# Nanobody variants against a CENP-V/GFA domain-containing protein

The target is a CENP-V/GFA domain-containing protein from Pseudomonadota.

Target sequence: MSDIYQGSCLCTAVRYELQTAPKAVSHCHCSQCRKGHGALFATYGSVPRGALRILEGADYLTEYPSSESVLRAFCARCGSSLFWSRSQGEFADWISVALATLDTPFTPQKHKHIHLDSAVHGYPHT

Starting nanobody, numbered sequentially: QVQLQESGGGLVQAGGSLTLSCAVSGLTISNYNMGWFRQAPGKEREFVAAILENYNVAYYTDSVKGRFTISRDNAKNTVFLQMNSLKPEDTAVYYCAARSRGRAGSLRRPEDLDYWGQGTQVTVSS

Co-folded model of the target and the binder:
Amino acid sequence: MSDIYQGSCLCTAVRYELQTAPKAVSHCHCSQCRKGHGALFATYGSVPRGALRILEGADYLTEYPSSESVLRAFCARCGSSLFWSRSQGEFADWISVALATLDTPFTPQKHKHIHLDSAVHGYPHT
Amino acid sequence: QVQLQESGGGLVQAGGSLTLSCAVSGLTISNYNMGWFRQAPGKEREFVAAILENYNVAYYTDSVKGRFTISRDNAKNTVFLQMNSLKPEDTAVYYCAARSRGRAGSLRRPEDLDYWGQGTQVTVSS
Repeated sequence: MSDIYQGSCLCTAVRYELQTAPKAVSHCHCSQCRKGHGALFATYGSVPRGALRILEGADYLTEYPSSESVLRAFCARCGSSLFWSRSQGEFADWISVALATLDTPFTPQKHKHIHLDSAVHGYPHT
Repeated sequence: QVQLQESGGGLVQAGGSLTLSCAVSGLTISNYNMGWFRQAPGKEREFVAAILENYNVAYYTDSVKGRFTISRDNAKNTVFLQMNSLKPEDTAVYYCAARSRGRAGSLRRPEDLDYWGQGTQVTVSS
């Protein structure tokens, strides 16, 4: 039986479901993640694209092409950052989810910090 | 040269069905969010349906939910609108439209779409 994980944006207009547990959990300190979330870093986990289902609020999803191949999705109503994806390349079959938007409890077995060379200095992160 | 060409319109009795097609050249529909709009005489062009390609999800204006289905065939570069249980209120010119992903604005607003077809007339008699 596959685990089901539900999540939503701040205003709950966008609701989504993951048909499998997120994998490859990372805490990204790159400048785009920091600026896109207004945070010291952003935490993502990835699922196969077919495992993400938008349950409600698809018309509130707005995409931002933050680089040539990267799309970031957020709620147009409340601004919550929800998804990160590549439009091409070998990871194009996956989509990353901002794990802070999950409503179902999830504790990753493994996780790592990435792009620490771009991190805001002076804050503990482990 | 981008061209969106609608077809499949016509006269139909109330309760009937039609399938509209939008053949697209000059762009690849899998790189866009495709949609349908309609315009009744004396009214503004209004949103009918759209597909968010990156999330494989469709959404609709309330008056057509459960009756209309938007779909696409990426290999044929063609978008469809299946219209069931047609009502006289559905009488309009139907337009296919395309929006680059990640642009600001709403798929519901005609001003925010990048490309338009010429339209096809749908007339529903009582």

All structures and outcomes here come from computational prediction, with no laboratory measurement behind them.

## L52F

The swap L52F enlarges a CDR2 leucine that rests against target A58 and L61. Given L52F, the variant is expected to bind less well than the reference, meaning the best design so far, here the starting nanobody. No reliable pose emerges, suggesting that the ring fits poorly in the leucine's place.

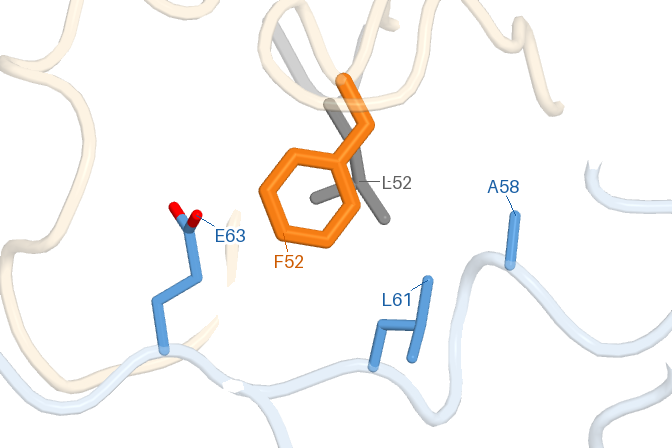
L52F, with the old side chain in gray, the new one in orange and target A58, L61 and E63 in blue. The close-ups each come from a single predicted structure, whose polar contacts are dashed; some don't hold up in repeat predictions, and the text doesn't count them.

## G102H

G102H adds a side chain to a CDR3 glycine that grazes target P65. Of the reference and this variant, neither is predicted to be the better binder, and the swap is not kept. Histidine brushes target P65, E68, L71 and S87, probably too lightly to matter, while binder Y55 gains contact with target L52.

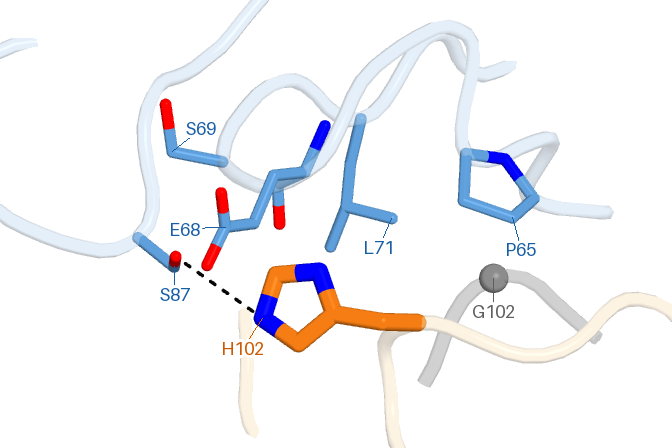
G102H near target P65, E68, L71 and S87, with the old binder laid onto the new pose.

## L52Y

L52Y substitutes tyrosine for the leucine lying against target A58 and L61. Owing to this swap, the modelled complex weakens greatly. The binder cannot be placed with confidence, as with phenylalanine, so the site may be too tight for an aromatic ring.

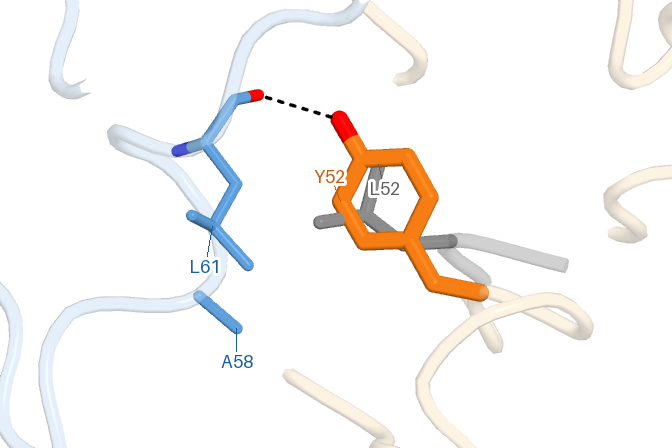
L52Y beside target A58 and L61.

## N54F

N54F replaces a CDR2 asparagine that hydrogen-bonds to target R49, E63 and S85, with a further backbone bond to R49. Per the model, the swap probably enhances recognition of the target, and this variant becomes the reference. Phenylalanine lies against target R49, S85 and I95. Binder E53 gains a salt bridge to target R49, and binder Y55 now reaches target L52 and I54. Burying nonpolar surface appears to outweigh the lost hydrogen bonds, whose partners could also be satisfied by water.

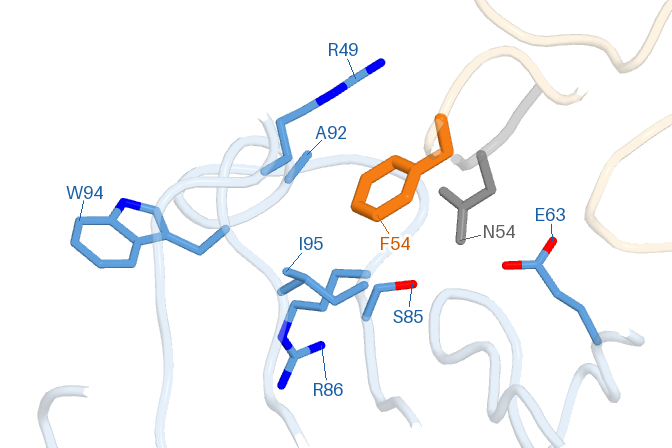
N54F among target R49, E63, S85 and I95.

## R101T/G102Y

R101T/G102Y alters two CDR3 neighbours. The arginine forms a salt bridge with target E63, leans on L71 and hydrogen-bonds to S85, while the glycine skims target P65 and L71. The predicted effect is much weaker binding. No dependable pose remains. Threonine lacks arginine's reach and charge, a plausible cause, although the added tyrosine could also contribute.

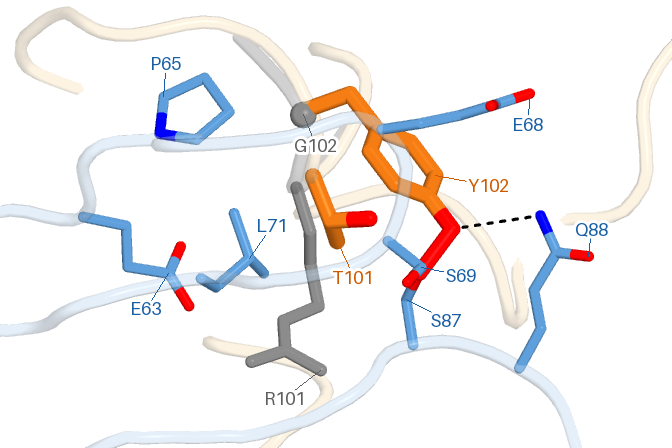
R101T/G102Y near target E63, P65, L71 and S87.

## F54P

F54P exchanges the ring that contacts target R49, S85 and I95 for proline. For this binder, predicted association is strongly disfavored relative to the reference. Its position on the target becomes uncertain. Proline offers less packing surface and restricts the backbone, so it may also distort CDR2.

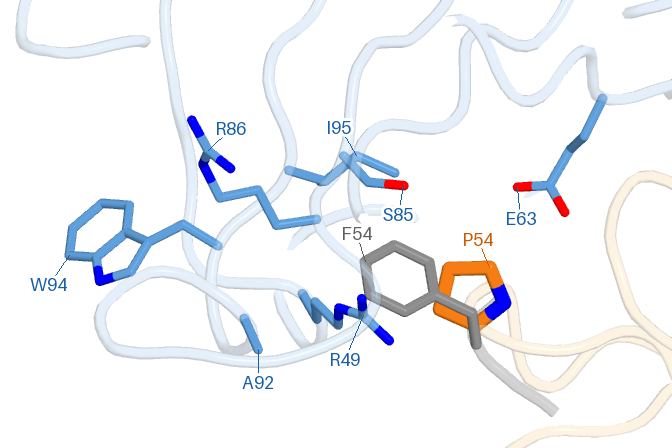
F54P among target R49, S85 and I95.

## Y32A/N33Y

Y32A/N33Y changes two CDR1 residues, neither of which touches the target consistently. Given these swaps, the variant is expected to fall short of the reference in binding. Binder A32 makes no steady contact, Y33 hydrogen-bonds to target E63, and binder Y55 loses its packing against target I54. The new bond may come at the expense of the existing fit, but this variant cannot separate the two swaps.

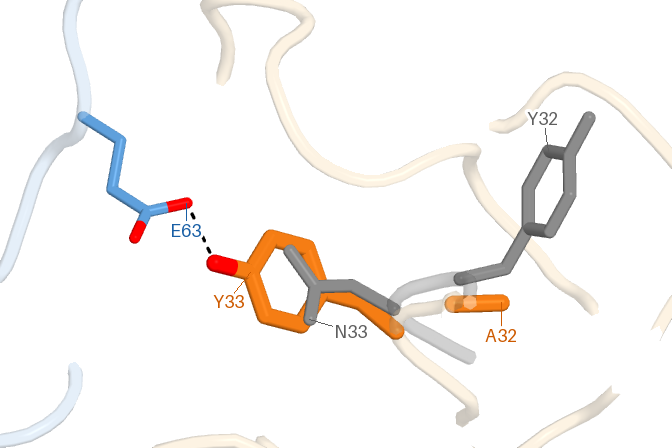
Y32A/N33Y with target E63.

## Y59H

Y59H replaces a CDR2 tyrosine that covers target A58 and D59. Of the reference and the variant, the better predicted binder is the reference. Histidine keeps both contacts and adds hydrogen bonds to the backbone and side chain of target D59, but binder E53 loses its salt bridge to target R49. Tyrosine's broader ring may suit this helical patch better than extra polar bonds do.

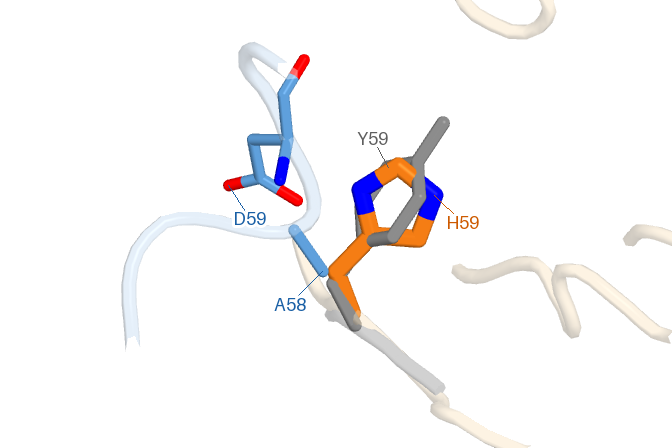
Y59H against target A58 and D59.

## N33Y

N33Y alone enlarges the CDR1 asparagine, which has no stable target contact. Owing to the swap, the complex is predicted to weaken. Tyrosine both touches and hydrogen-bonds to target E63, while the salt bridge from binder E53 to target R49 disappears. Target E63 already engages binder Y55 and R101, so another bulky partner may crowd it, which would also fit Y32A/N33Y.

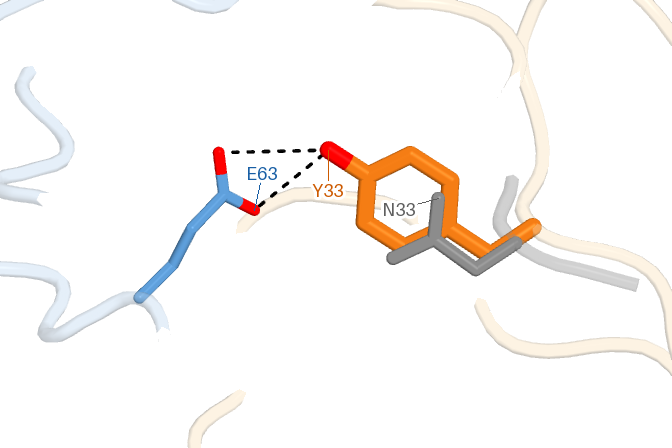
N33Y beside target E63.

## V57A/Y59H

V57A/Y59H shortens a CDR2 valine that touches target I54 and A58 and replaces the tyrosine over target A58 and D59. Per the model, the pair probably impairs recognition. Alanine retains only target I54, and histidine only target D59. Lost coverage of target A58 is a possible reason, but Y59H is unfavorable alone, so the share due to V57A is unknown.

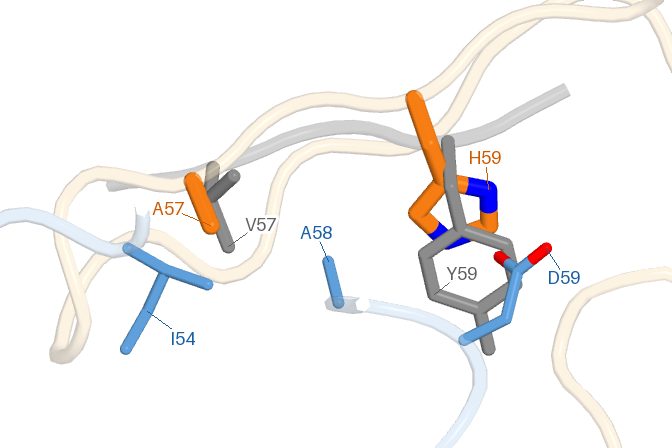
V57A/Y59H against target I54, A58 and D59.

## A104G/E111S

In CDR3, A104G/E111S trims an alanine that lightly touches target E63 and P65 and replaces a glutamate with no steady target contact. The likely effect, as computed, is stronger binding, and both swaps join N54F in the reference. Glycine only grazes target E63, P65 and L71, and serine makes no lasting contact. However, binder G105 gains a backbone-to-backbone hydrogen bond with target E63. Glycine's flexibility may let the loop settle into this bond, although the pair does not isolate either swap.

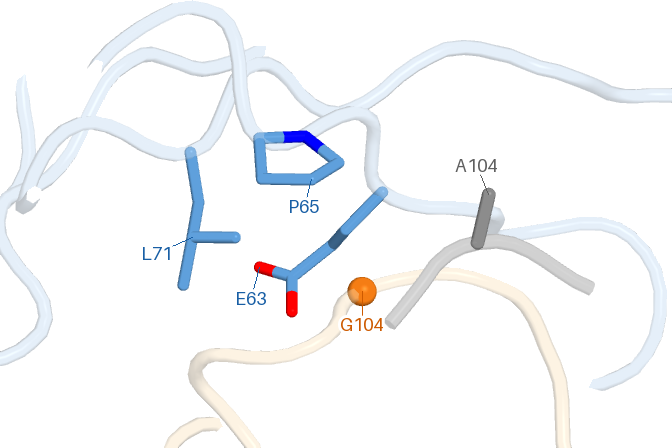
A104G near target E63, P65 and L71.

## Y55G/R103F

Y55G/R103F removes a CDR2 tyrosine that nestles among target L52, I54, L61, E63, F83 and I95 and hydrogen-bonds to E63. It also replaces a CDR3 arginine that just reaches target P65. For this binder, modelled association is heavily disfavored relative to the reference. No convincing pose is found. Emptying the largely hydrophobic pocket seems the likelier cause, though R103F is not tested separately.

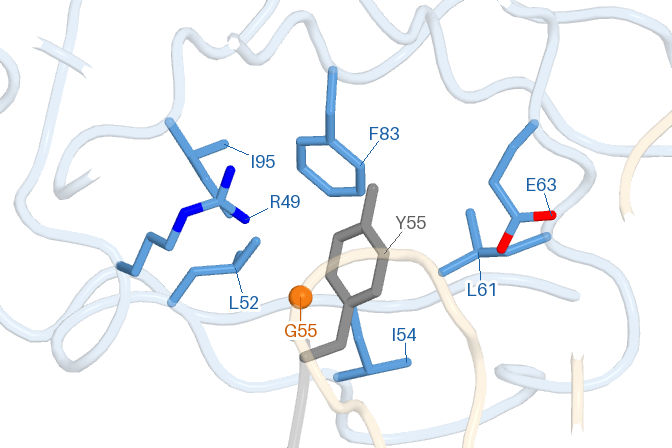
Y55G among target L52, I54, L61, E63, F83 and I95.

## Y55F

Y55F takes only the hydroxyl from the same tyrosine, which fills the pocket and bonds to target E63. Given Y55F, the variant is expected to bind more weakly than the reference. Phenylalanine keeps all the packing partners but loses the hydrogen bond, implying that the hydroxyl contributes in its own right.

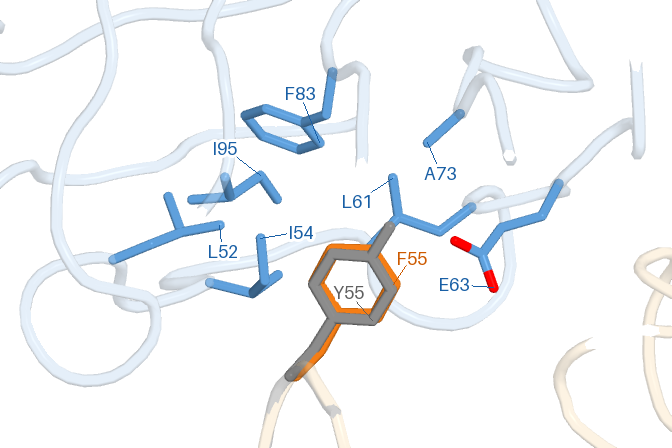
Y55F among target L52, I54, L61, E63, F83 and I95.

## Y55I

Y55I puts a branched aliphatic side chain in place of the tyrosine that spans the pocket and reaches target E63. Of the two designs, the reference is by far the better predicted binder. The variant has no trustworthy pose. Set beside the milder loss with phenylalanine, this suggests that the pocket needs a long, flat ring as well as hydrophobicity.

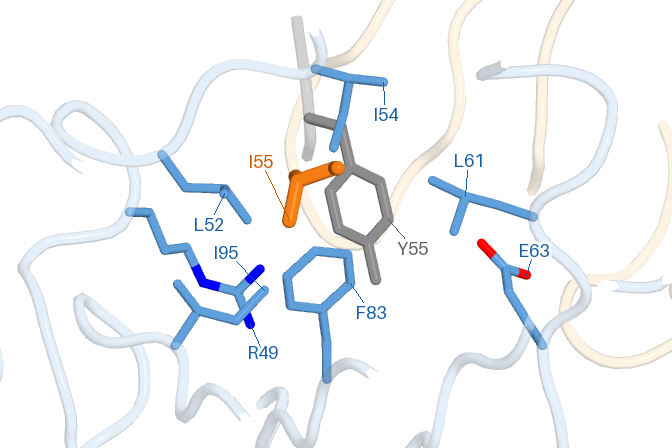
Y55I among target L52, I54, L61, E63, F83 and I95.

## G104K

G104K adds a long, charged side chain to the glycine that skims target E63, P65 and L71. Owing to the swap, the modelled complex weakens. Lysine merely brushes target Y64. Binder L52 gains packing with target A58 and L61, as does binder R101 with target E63, but binder G105 loses its backbone bond to that glutamate. The added packing apparently does not compensate.

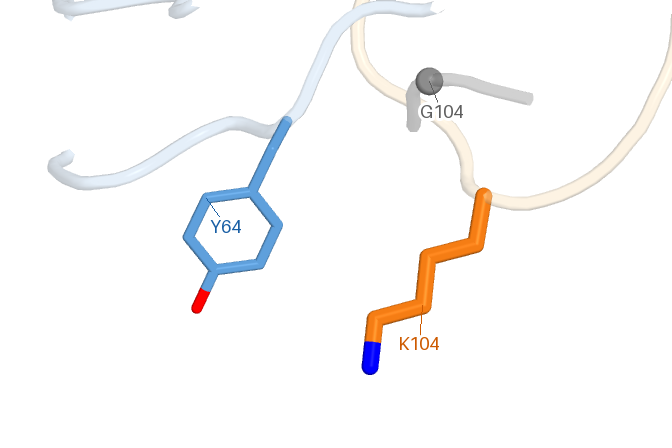
G104K near target Y64, with the old binder laid onto the new pose.

## G104A

G104A restores alanine at the glycine lying close to target E63, P65 and L71, leaving binder S111 in place. Per the model, the swap probably impairs recognition of the target. Alanine meets target P65 and binder R101 gains packing with target E63, yet the backbone bond from binder G105 is again lost. Even a methyl group seems to disturb the loop, supporting glycine as a source of the A104G/E111S gain.

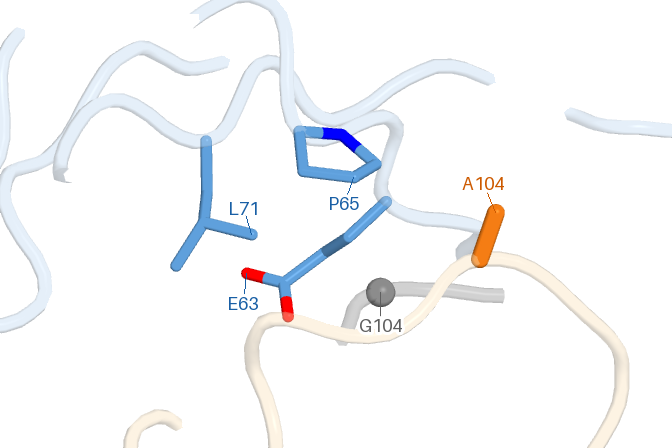
G104A near target E63, P65 and L71.

## E53D/R108E

E53D/R108E shortens a CDR2 glutamate that now only grazes target R49 and reverses the charge of a CDR3 arginine salt-bridged to target D59. For this binder, predicted association is on par with the reference, which is retained. Aspartate forms a salt bridge with target R49, while binder E108 scarcely contacts target D59. One ion pair may offset the other, or both may matter little.

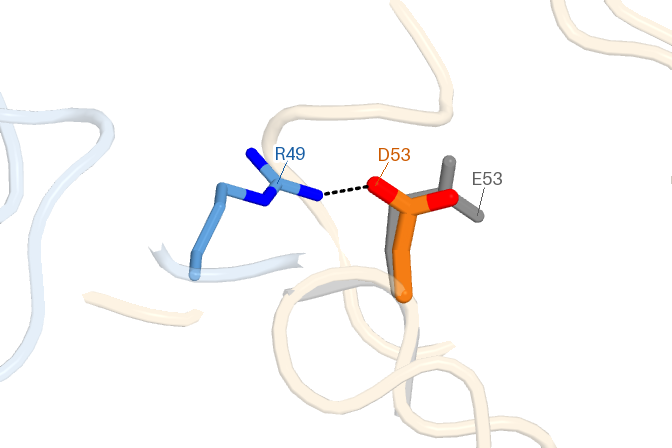
E53D beside target R49.

## The best design and what the predictions favor

The best design carries N54F/A104G/E111S. It is predicted to bind far better than the starting nanobody, with moderate confidence in its modelled interface.

Final sequence: QVQLQESGGGLVQAGGSLTLSCAVSGLTISNYNMGWFRQAPGKEREFVAAILEFYNVAYYTDSVKGRFTISRDNAKNTVFLQMNSLKPEDTAVYYCAARSRGRGGSLRRPSDLDYWGQGTQVTVSS

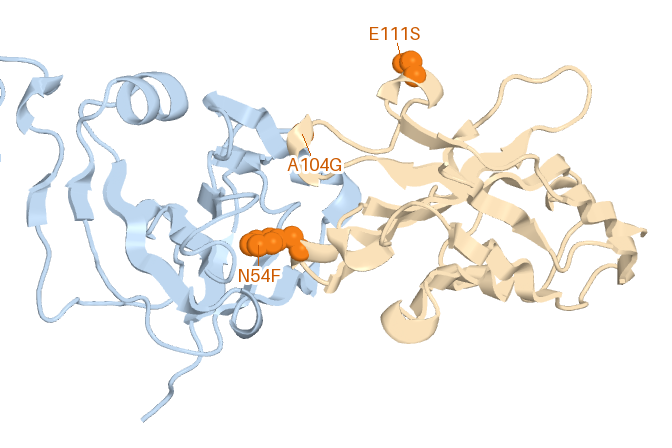
The final complex, with the target in pale blue, the binder in pale orange and side chains that differ from the start as orange spheres.

The predictions favor adjacent aromatic residues in CDR2. Binder F54 covers target R49, S85 and I95, while binder Y55 fills the hydrophobic pocket and offers its hydroxyl to target E63. Beside them, binder V57 and Y59 cover target I54, A58 and D59, and leucine is preferred to an aromatic ring at binder position 52.

In CDR3, the favored arrangement engages target E63 through the positive charge of binder R101 and the backbone of G105, with glycine at position 104. Binder R108 pairs with target D59 but appears replaceable, at least alongside E53D.

The predictions argue against proline at binder position 54, loss of the ring or hydroxyl at 55, alanine or lysine at 104, and the R101T/G102Y pair. They also disfavor tyrosine at 33 and histidine at 59, where added hydrogen bonds come with weaker predicted binding.